# Nanobody substitutions against a lipocalin-like protein

The target is a lipocalin-like domain-containing protein from Flavobacteriaceae.

Target sequence: MKTIKLINILLVVLFTFSCSSDDHCSDSSLPTTLDLLTSGTWYLESVSYDIITACEKETSIDFMADGSAIIKGTDESLDGCVLLEVVNTTYTLVGSTININLIDDNLLGVITYDASLQTLILTENGGGLITFDKIQG

Starting nanobody, numbered sequentially along the chain: EVQLVESGGGLVQPGGSLRLSCAASGRTFSLLRIGWFRQAPGQEREFVALIRLRSDRTDYSDSAKGRFTISRDNAKNTVYLQMNSLKPEDTGVYFCAARESVIRPPSYWGQGTQVTVSS

Computed backbone of the complex, before any changes:
């Protein structure tokens, strides 16, 4: 336990020591797009040309570091808000450009992150915006 | 894959009515919603109305509320837009569109049907 903590502290110190000599450290401490994608479950918040309900905001995507993704889609039904589908799929990421495989389709666009709102924004090639956050609902 | 075919457009005087139809064919069981959009010359395509296929809940743009009604006939895989009290500013090409995913924008679009409201 203490030896592992010392190693972790040394790794942090070595990382921060490299940063202490210039402004490069602030850039190297920023999460990558992959870090953000894989940081836990992302919930749908908005789509720029559509109206979504509290039920539809329970829709989620989980990205795994191995390039797999799980989409859990919710929608309103006569019986209330239901889980319609669980889609096990894949994605590719080159820089900030993501391609998520959907059934008979692909979602291709650029990921940006708004740290003040803690939101992940996918801008599709056609100009549509799809916003995710960490809040279920 | 899904195909959408609009019909029912035409020329009408202000205050008149039209009913548009959007016939869906193909793998329609996976669709979550069907909506209507319109585009006037030189303008961006704008939302008009939608119906959620699992709940029958509907939403309308501000310009459509109170004048337009969206409905469906599951037996015919057809969605209707009843447009009443039509105004010249309702003129445009009306497209139906469908979505299979809550995350993704509408992926299936019809060819459009022209609606012209003029005296």
């Amino acid at each position: 336990m203490k030896t592992i903590k010392l190693i972790n502290i040394l790794l942090v110190v070595l990382f921060t020591f490299s940063c202490s000599s210039d402004d490069h450290c602030s850039d190297s401490s920023l999460p990558t797009t992959l870090d953000l994608l894989t940081s836990g479950t992302w919930y749908l918040e908005s789509v720029s040309y559509d109206i979504i309900t509290a039920c539809e905001k329970e829709t989620s995507i989980d990205f795994m570091a191995d390039g797999s993704a799980i989409i859990k889609g919710t929608d309103e039904s006569l019986d209330g808000c239901v889980l319609l589908e669980v889609v096990n799929t894949t994605y590719t990421l080159v820089g900030s450009t993501i391609n998520i495989n959907l059934i008979d389709d692909n979602l291709l666009g650029v990921i940006t992150y708004d740290a003040s709102l803690q939101t992940l924004i996918l801008t599709e090639n056609g100009g549509g915006l799809i916003t995710f956050d960490k809040i279920q609902g | 894959e899904v195909q959408l075919v609009e019909s029912g457009g035409g020329l009408v005087q202000p205050g008149g009515s039209l009913r548009l139809s959007c016939a869906a064919s193909g793998r329609t069981f996976s669709l979550l919603r069907i909506g209507w959009f319109r585009q006037a010359p030189g303008q961006e395509r704008e939302f008009v109305a939608l119906i959620r296929l699992r709940s029958d809940r509907t939403d309308y743009s501000d310009s459509a509320k109170g004048r337009f009604t969206i409905s469906r006939d599951n037996a015919k895989n057809t969605v209707y837009l009843q447009m009443n009290s039509l105004k010249p500013e309702d003129t445009g090409v009306y497209f139906c569109a469908a979505r299979e995913s809550v995350i993704r924008p509408p992926s299936y679009w019809g060819q459009g049907t022209q609606v012209t409201v003029s005296s």

All structures and binding effects here are computed predictions, untested by experiment.

## Variant 1: Arg54Tyr

Problem: In the binder's CDR2, Arg54 rests against target Ser77 and Leu84 and shares a backbone hydrogen bond with Leu78. What does tyrosine do?

Solution: Predicted binding is essentially unchanged, and arginine stays. Tyr54 keeps only the contact with target Leu84, suggesting that the others are dispensable.

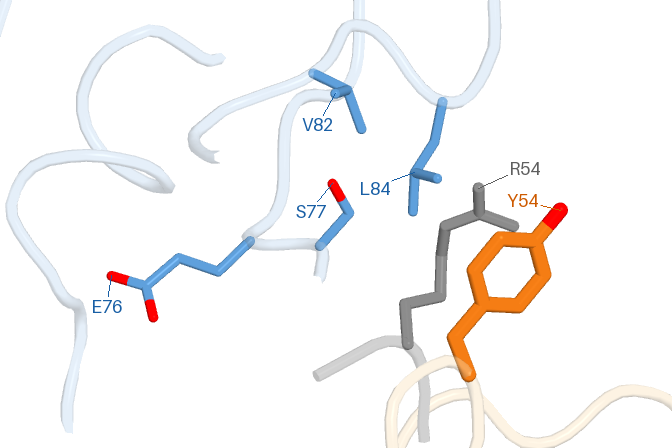
Arg54Tyr, with the old side chain gray, the new one orange, and target Glu76, Ser77 and Leu84 blue. Only one of the repeated predictions is pictured each time, with dashes for its possible hydrogen bonds; the text follows the consensus of the predictions, so the two can differ.

## Variant 2: Ile103Thr

Problem: CDR3 Ile103 nestles among target Thr59, Ile71, Ile130 and Phe132. How does threonine fare?

Solution: The variant ranks worse and is dropped. It has no reliable modelled placement, but a smaller, polar side chain probably suits this hydrophobic patch poorly.

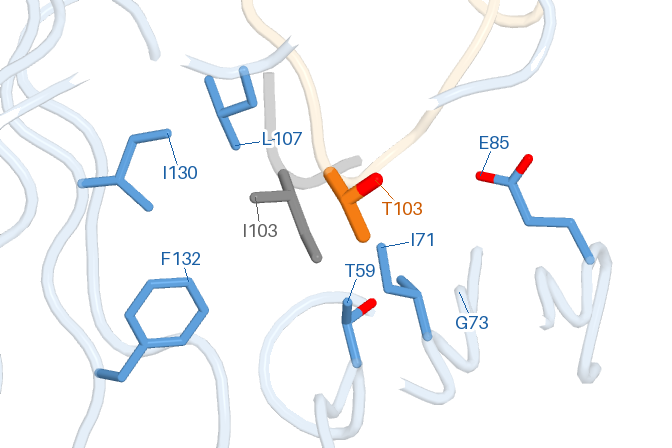
Ile103Thr with target Thr59, Ile71, Ile130 and Phe132.

## Variant 3: Arg104Gly

Problem: CDR3 Arg104 touches target Leu102, forms salt bridges with Asp105 and Glu124, and hydrogen-bonds to the Asn106 backbone. What happens with glycine?

Solution: Predicted affinity is higher, making this the best design so far. The Gly104 backbone hydrogen-bonds to target Tyr49. Glycine may let the loop settle in a way that outweighs the lost salt bridges.

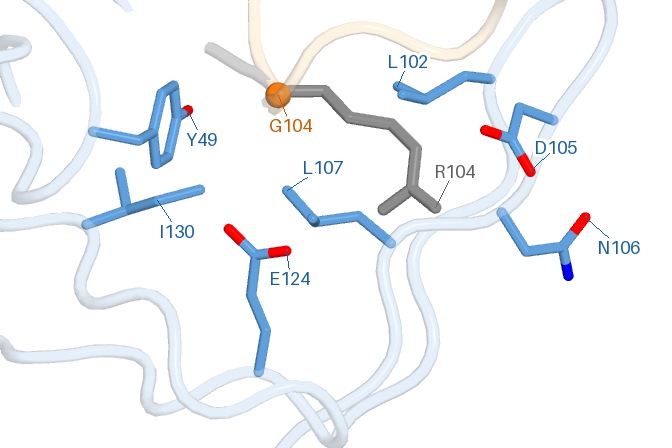
Arg104Gly with target Tyr49, Leu102, Asp105 and Glu124.

## Variant 4: Arg52Lys, Arg57Ser, Asp59Tyr

Problem: In CDR2, Arg52 pairs with target Glu56 and contacts Glu76 and the Ile51 backbone. Arg57 pairs with target Glu76 and touches Thr53, while Asp59 touches target Ile51. How do lysine, serine and tyrosine compare?

Solution: Predicted binding is improved, and all three join Gly104 in the best design so far. Lys52 forms salt bridges with target Glu56, Asp75 and Glu76, while Ser57 makes no lasting contact. Tyr59 lies against target Ile51 and Thr53 and hydrogen-bonds to Glu76. The set seems to match this acidic region better, though individual contributions are unresolved.

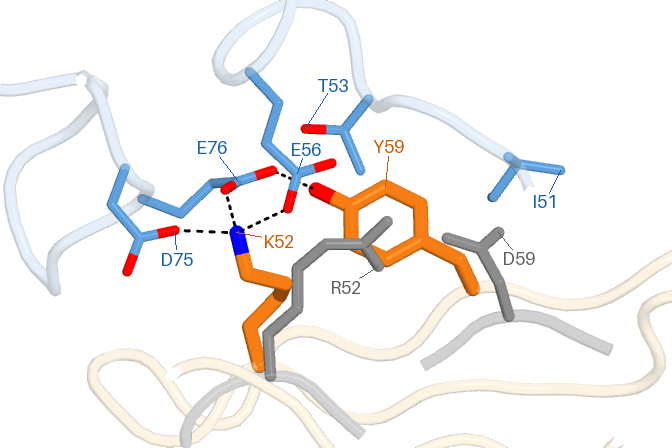
Arg52Lys and Asp59Tyr with target Ile51, Glu56, Asp75 and Glu76.

## Variant 5: Leu50Arg, Arg54Tyr, Ser101Asp

Problem: CDR2 Leu50 and Arg54 touch target Ile51 and Leu84, respectively, and CDR3 Ser101 grazes target Leu102. What follows from these substitutions?

Solution: The variant ranks far worse and is dropped. Arg50 pairs with target Asp50 and Glu56, and Tyr54 hydrogen-bonds to target Asp75. Asp101 bonds to the target's Ile103 backbone but approaches its Asp104. Lost hydrophobic contact or charge repulsion could be responsible.

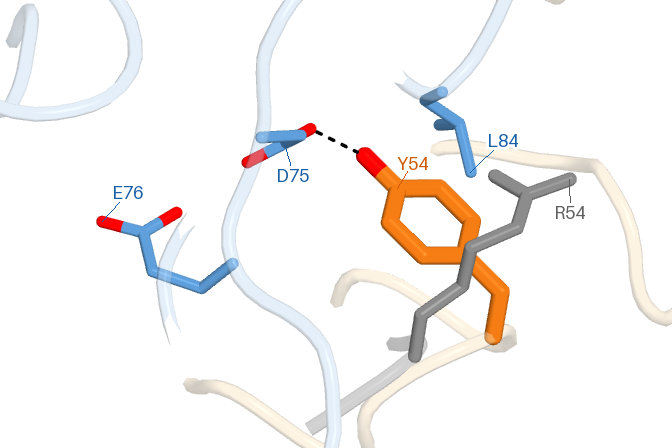
Arg54Tyr with target Asp75, Glu76 and Leu84.

## Variant 6: Leu50Arg

Problem: Binder Leu50 leans on target Ile51. What does arginine do alone?

Solution: Predicted affinity is far lower, so leucine stays. Arg50 pairs with target Asp50 and Glu56, while binder Arg33 loses its bonds to target Asp50 and Ile51. The new arginine probably competes with Arg33 while sacrificing hydrophobic packing.

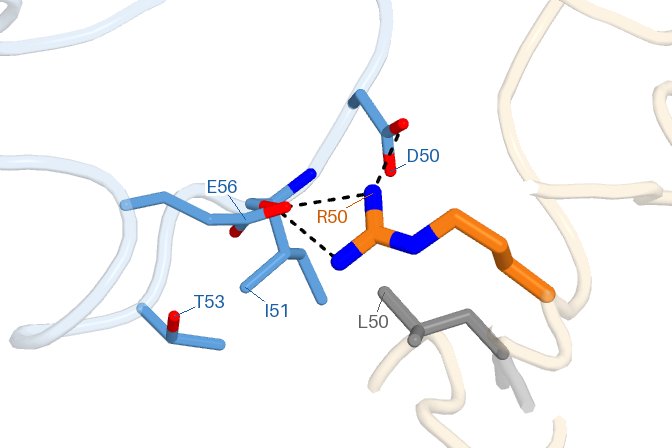
Leu50Arg with target Asp50, Ile51 and Glu56.

## Variant 7: Lys52Arg

Problem: Binder Lys52 bridges target Glu56, Asp75 and Glu76. How does restoring arginine compare?

Solution: Predicted binding is greatly reduced, with no dependable pose, and lysine stays. Earlier designs accommodate arginine, so its bulkier tip may fit poorly specifically alongside Ser57 and Tyr59.

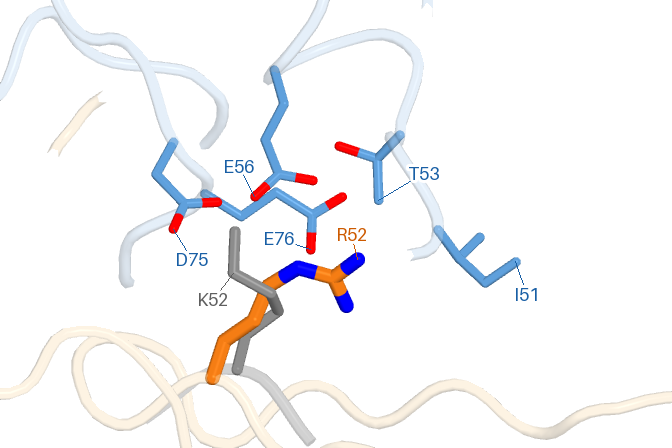
Lys52Arg with target Glu56, Asp75 and Glu76.

## Variant 8: Leu50Asp, Lys52Tyr, Pro105Phe

Problem: Binder Leu50 touches target Ile51, Lys52 engages the target's acidic cluster, and CDR3 Pro105 meets target Glu124. What does replacing all three do?

Solution: The set is predicted to be strongly deleterious and is discarded. Its placement is uncertain, but adding negative charge and removing positive charge plausibly works against this acidic surface.

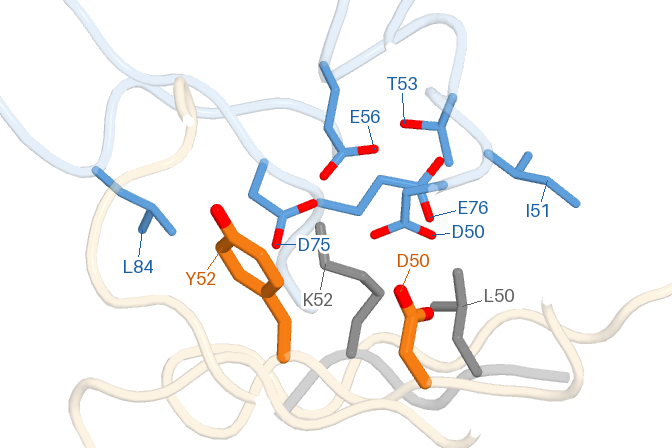
Lys52Tyr and Leu50Asp with target Asp50, Ile51, Glu56 and Asp75.

## Variant 9: Val102Ile

Problem: CDR3 Val102 sits against target Thr59, Gly73 and Glu85. What does an extra carbon do?

Solution: The variant ranks worse, and valine stays. Ile102 trades target Thr59 for Ile71, perhaps because the longer side chain must shift to fit.

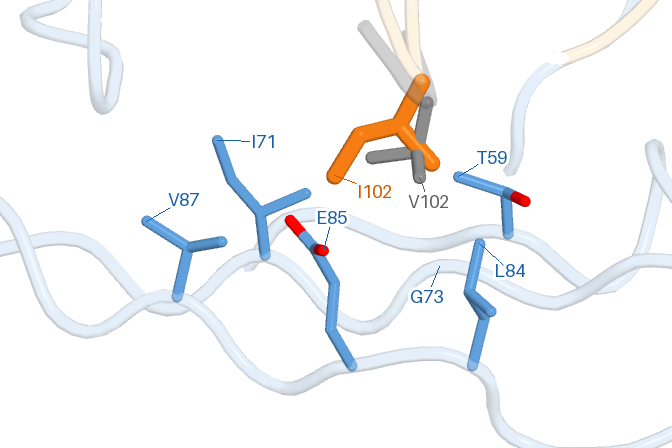
Val102Ile with target Thr59, Ile71, Gly73 and Glu85.

## Variant 10: Leu32Trp

Problem: CDR1 Leu32 contacts target Leu84. How does tryptophan fare?

Solution: Predicted affinity is much lower, so leucine remains. Trp32 additionally reaches target Asp75 and Glu85. Its large ring may shield these acids from water without balancing their charge.

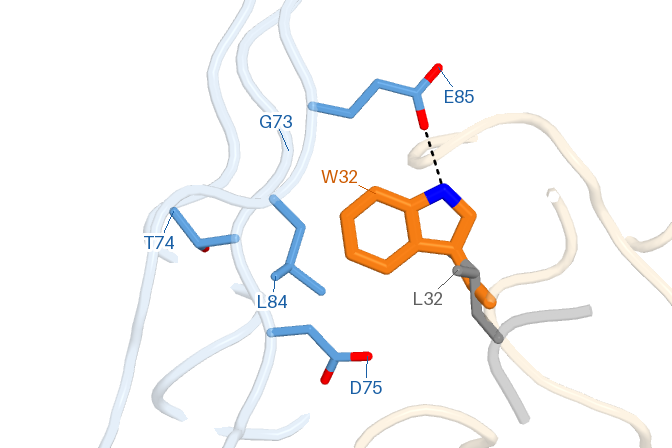
Leu32Trp with target Asp75, Leu84 and Glu85.

## Variant 11: Ser101Asp, Val102Ile

Problem: Binder Ser101 brushes target Leu102, and Val102 meets target Thr59, Gly73 and Glu85. What happens when both change?

Solution: Predicted binding is reduced, and neither is kept. Asp101 touches target Leu102 near the like-charged Asp105. Ile102 shifts contacts as it does alone, which may be enough to explain the loss.

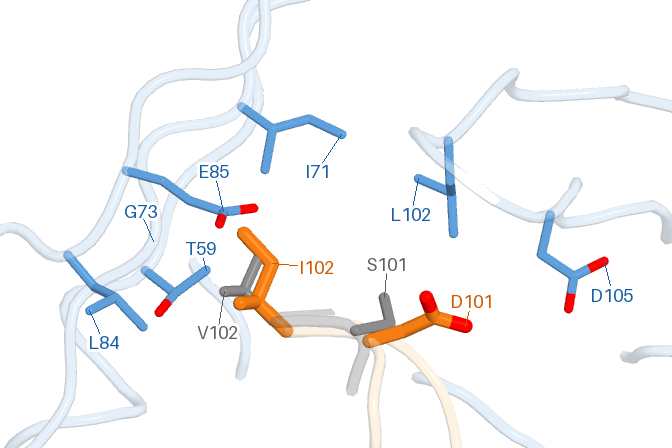
Val102Ile and Ser101Asp with target Ile71, Glu85, Leu102 and Asp105.

## Variant 12: Arg33Ile, Ile103Thr, Pro105Tyr

Problem: CDR1 Arg33 bonds to target Asp50, Glu56 and the Ile51 backbone. Binder Ile103 touches target Ile71 and Leu102, and Pro105 touches target Glu124. How does this combination rank?

Solution: It ranks far worse, cannot be placed reliably, and is dropped. Losing Arg33's salt bridges probably compounds the cost of Ile103Thr, while Tyr105's role is unknown.

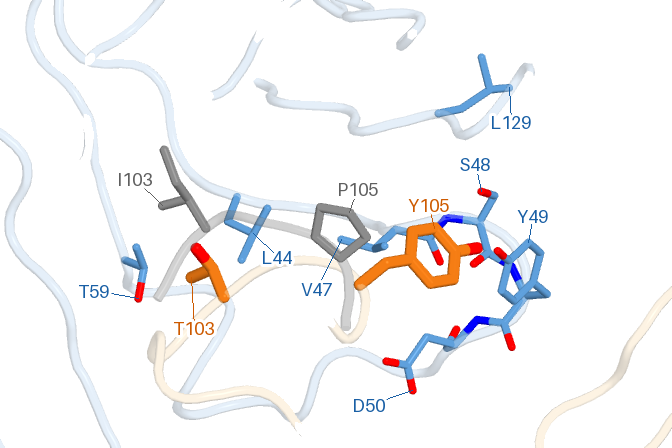
Pro105Tyr and Ile103Thr laid onto the earlier design's pose, with target Val47, Tyr49 and Thr59.

## Variant 13: Ser55Tyr

Problem: CDR2 Ser55 lies against target Glu76 and Ser77. What is tyrosine's effect?

Solution: The substitution is predicted to be strongly deleterious, so serine stays. No trustworthy pose emerges, but there may be too little room for a ring.

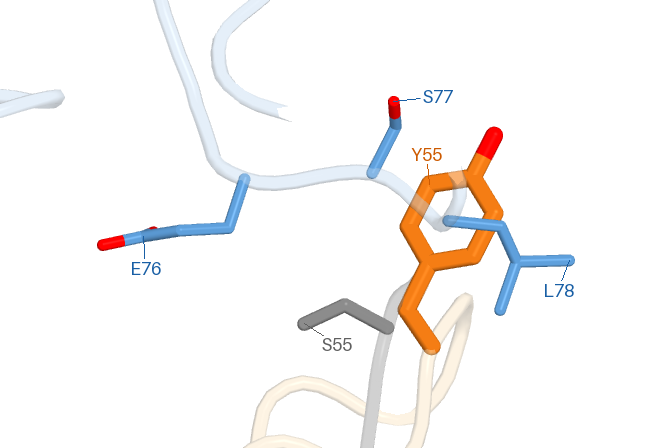
Ser55Tyr with target Glu76, Ser77 and Leu78.

## Variant 14: Glu100His

Problem: CDR3 Glu100 sits near the like-charged target Asp104. What does histidine do?

Solution: Predicted binding is about unchanged, and the substitution is not kept. His100 hydrogen-bonds to the target's Ile103 backbone. The contacts do not explain why removing the repulsion brings no gain.

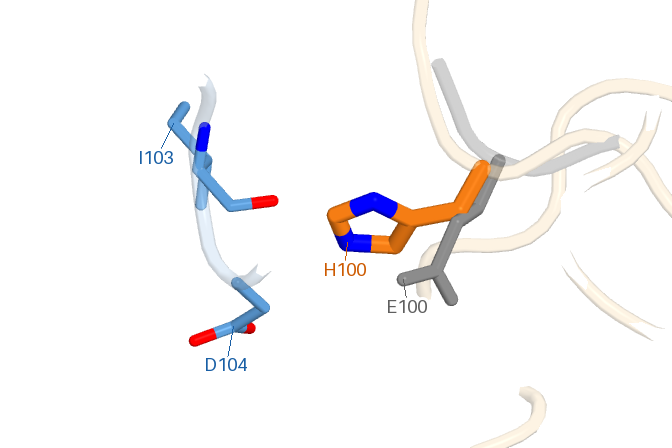
Glu100His with target Ile103 and Asp104.

## Variant 15: Arg27Lys, Pro106Thr

Problem: CDR1 Arg27 pairs with target Asp104, and CDR3 Pro106 skims target Asp50. How do lysine and threonine compare?

Solution: Predicted affinity is far lower, and both are discarded. Lys27 holds no stable contact, while Thr106 hydrogen-bonds to target Asp50. The lost salt bridge, a loop loosened without proline, or both may be responsible.

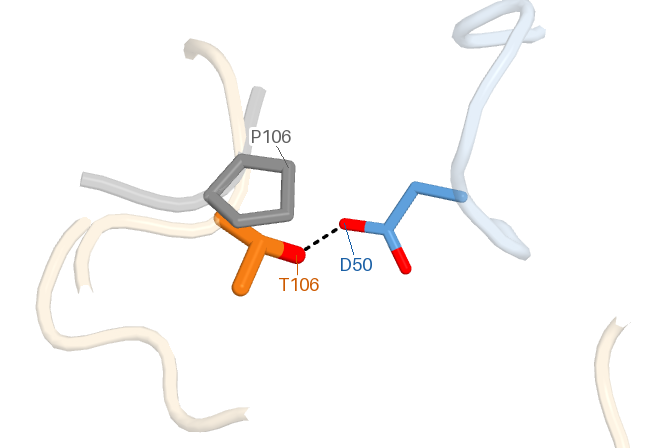
Pro106Thr with target Asp50.

## Variant 16: Glu100Arg, Ser101Asp

Problem: Binder Glu100 lies near target Asp104, and Ser101 just reaches target Leu102. What do arginine and aspartate do together?

Solution: The pair is predicted to be beneficial and is carried forward. Arg100 forms a salt bridge with target Glu85, Asp101 hydrogen-bonds to the backbone of target Ile103 and Asp104, and binder Tyr108 bonds to that same Asp104. Asp101 also appears in worse-ranked variants, so it may need its positive neighbour, but neither substitution is tested alone.

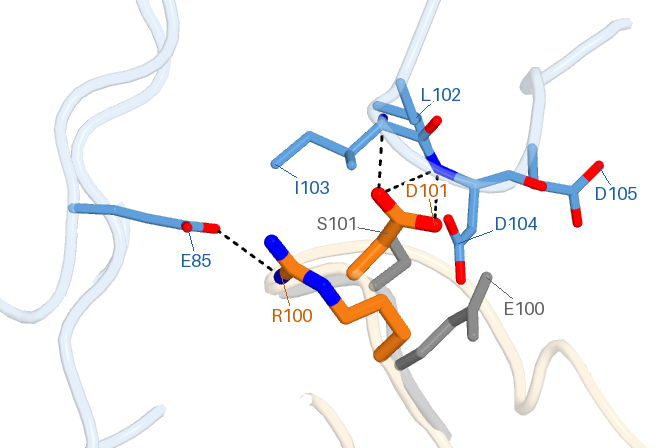
Ser101Asp and Glu100Arg with target Glu85, Ile103 and Asp104.

## Variant 17: Lys52Arg

Problem: With CDR3 altered, binder Lys52 still bridges target Glu56, Asp75 and Glu76. How does arginine fare here?

Solution: The variant ranks far worse, so lysine remains. Arg52 touches target Glu76 without a salt bridge, and binder Phe47 and Leu50 lose contacts with target Tyr49 and Ile51, respectively. Arginine's bulk apparently disturbs the surrounding fit.

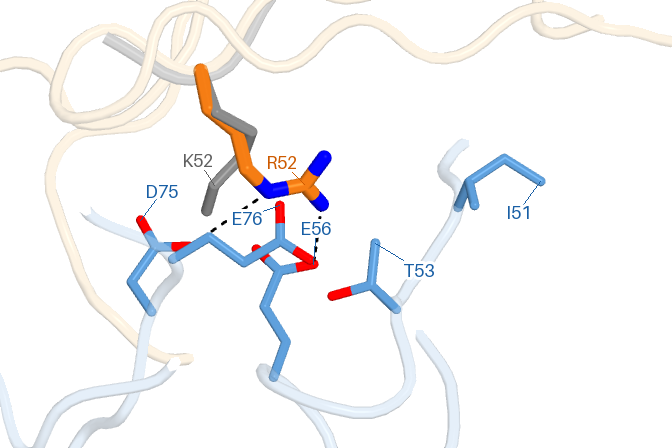
Lys52Arg with target Thr53, Glu56, Asp75 and Glu76.

## Variant 18: Leu50Arg, Arg54Tyr, Val102Ile

Problem: Binder Leu50 touches target Ile51, Arg54 engages target Asp75 and Leu84, and Val102 meets target Thr59, Gly73 and Glu85. What is the combined effect of replacing them?

Solution: Predicted binding is sharply reduced, and the set is dropped. Arg50 makes only glancing contacts, Tyr54 swaps the salt bridge to target Asp75 for a hydrogen bond, and Ile102 loses target Thr59. Leu50Arg and Val102Ile each rank worse alone, so both probably contribute.

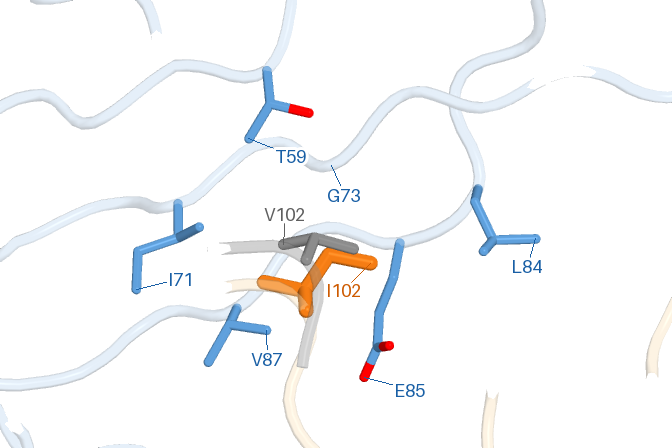
Val102Ile with target Thr59, Gly73 and Glu85.

## The resulting design

The best design overall carries Arg52Lys, Arg57Ser, Asp59Tyr, Glu100Arg, Ser101Asp and Arg104Gly. It ranks far better than the start, with a confidently predicted interface.

Final sequence: EVQLVESGGGLVQPGGSLRLSCAASGRTFSLLRIGWFRQAPGQEREFVALIKLRSDSTYYSDSAKGRFTISRDNAKNTVYLQMNSLKPEDTGVYFCAARRDVIGPPSYWGQGTQVTVSS

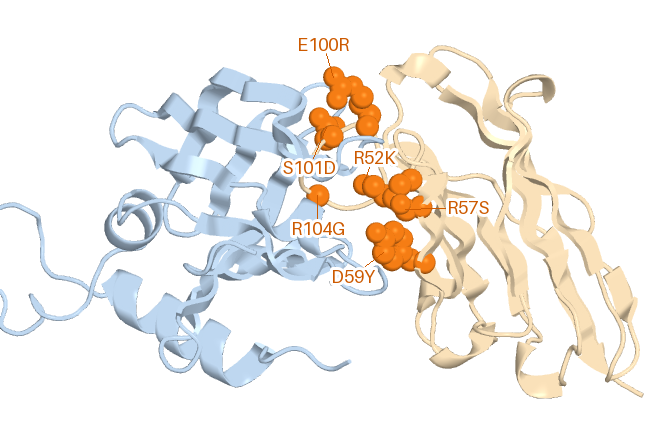
The final complex, with the target pale blue, the binder pale orange and the substituted side chains as orange spheres.

## What this target wants from a binder

The predictions favor precisely placed positive charges: binder Arg33 against target Asp50 and Glu56, and Lys52 among target Glu56, Asp75 and Glu76, accompanied by binder Ser57 and Tyr59. In CDR3 they favor Arg100 and Asp101 together, with glycine at 104.

They also favor moderately sized hydrophobic side chains: binder Leu32 on target Leu84, Leu50 on target Ile51, Val102 by target Thr59, and Ile103 against target Ile71 and Phe132.

The predictions argue against large rings at binder positions 32 and 55, charge at 50, arginine at 52 in the revised CDR2, isoleucine at 102, threonine at 103, and Arg27Lys combined with Pro106Thr. Even on this acidic surface, an added salt bridge can accompany lower predicted affinity when existing contacts are displaced.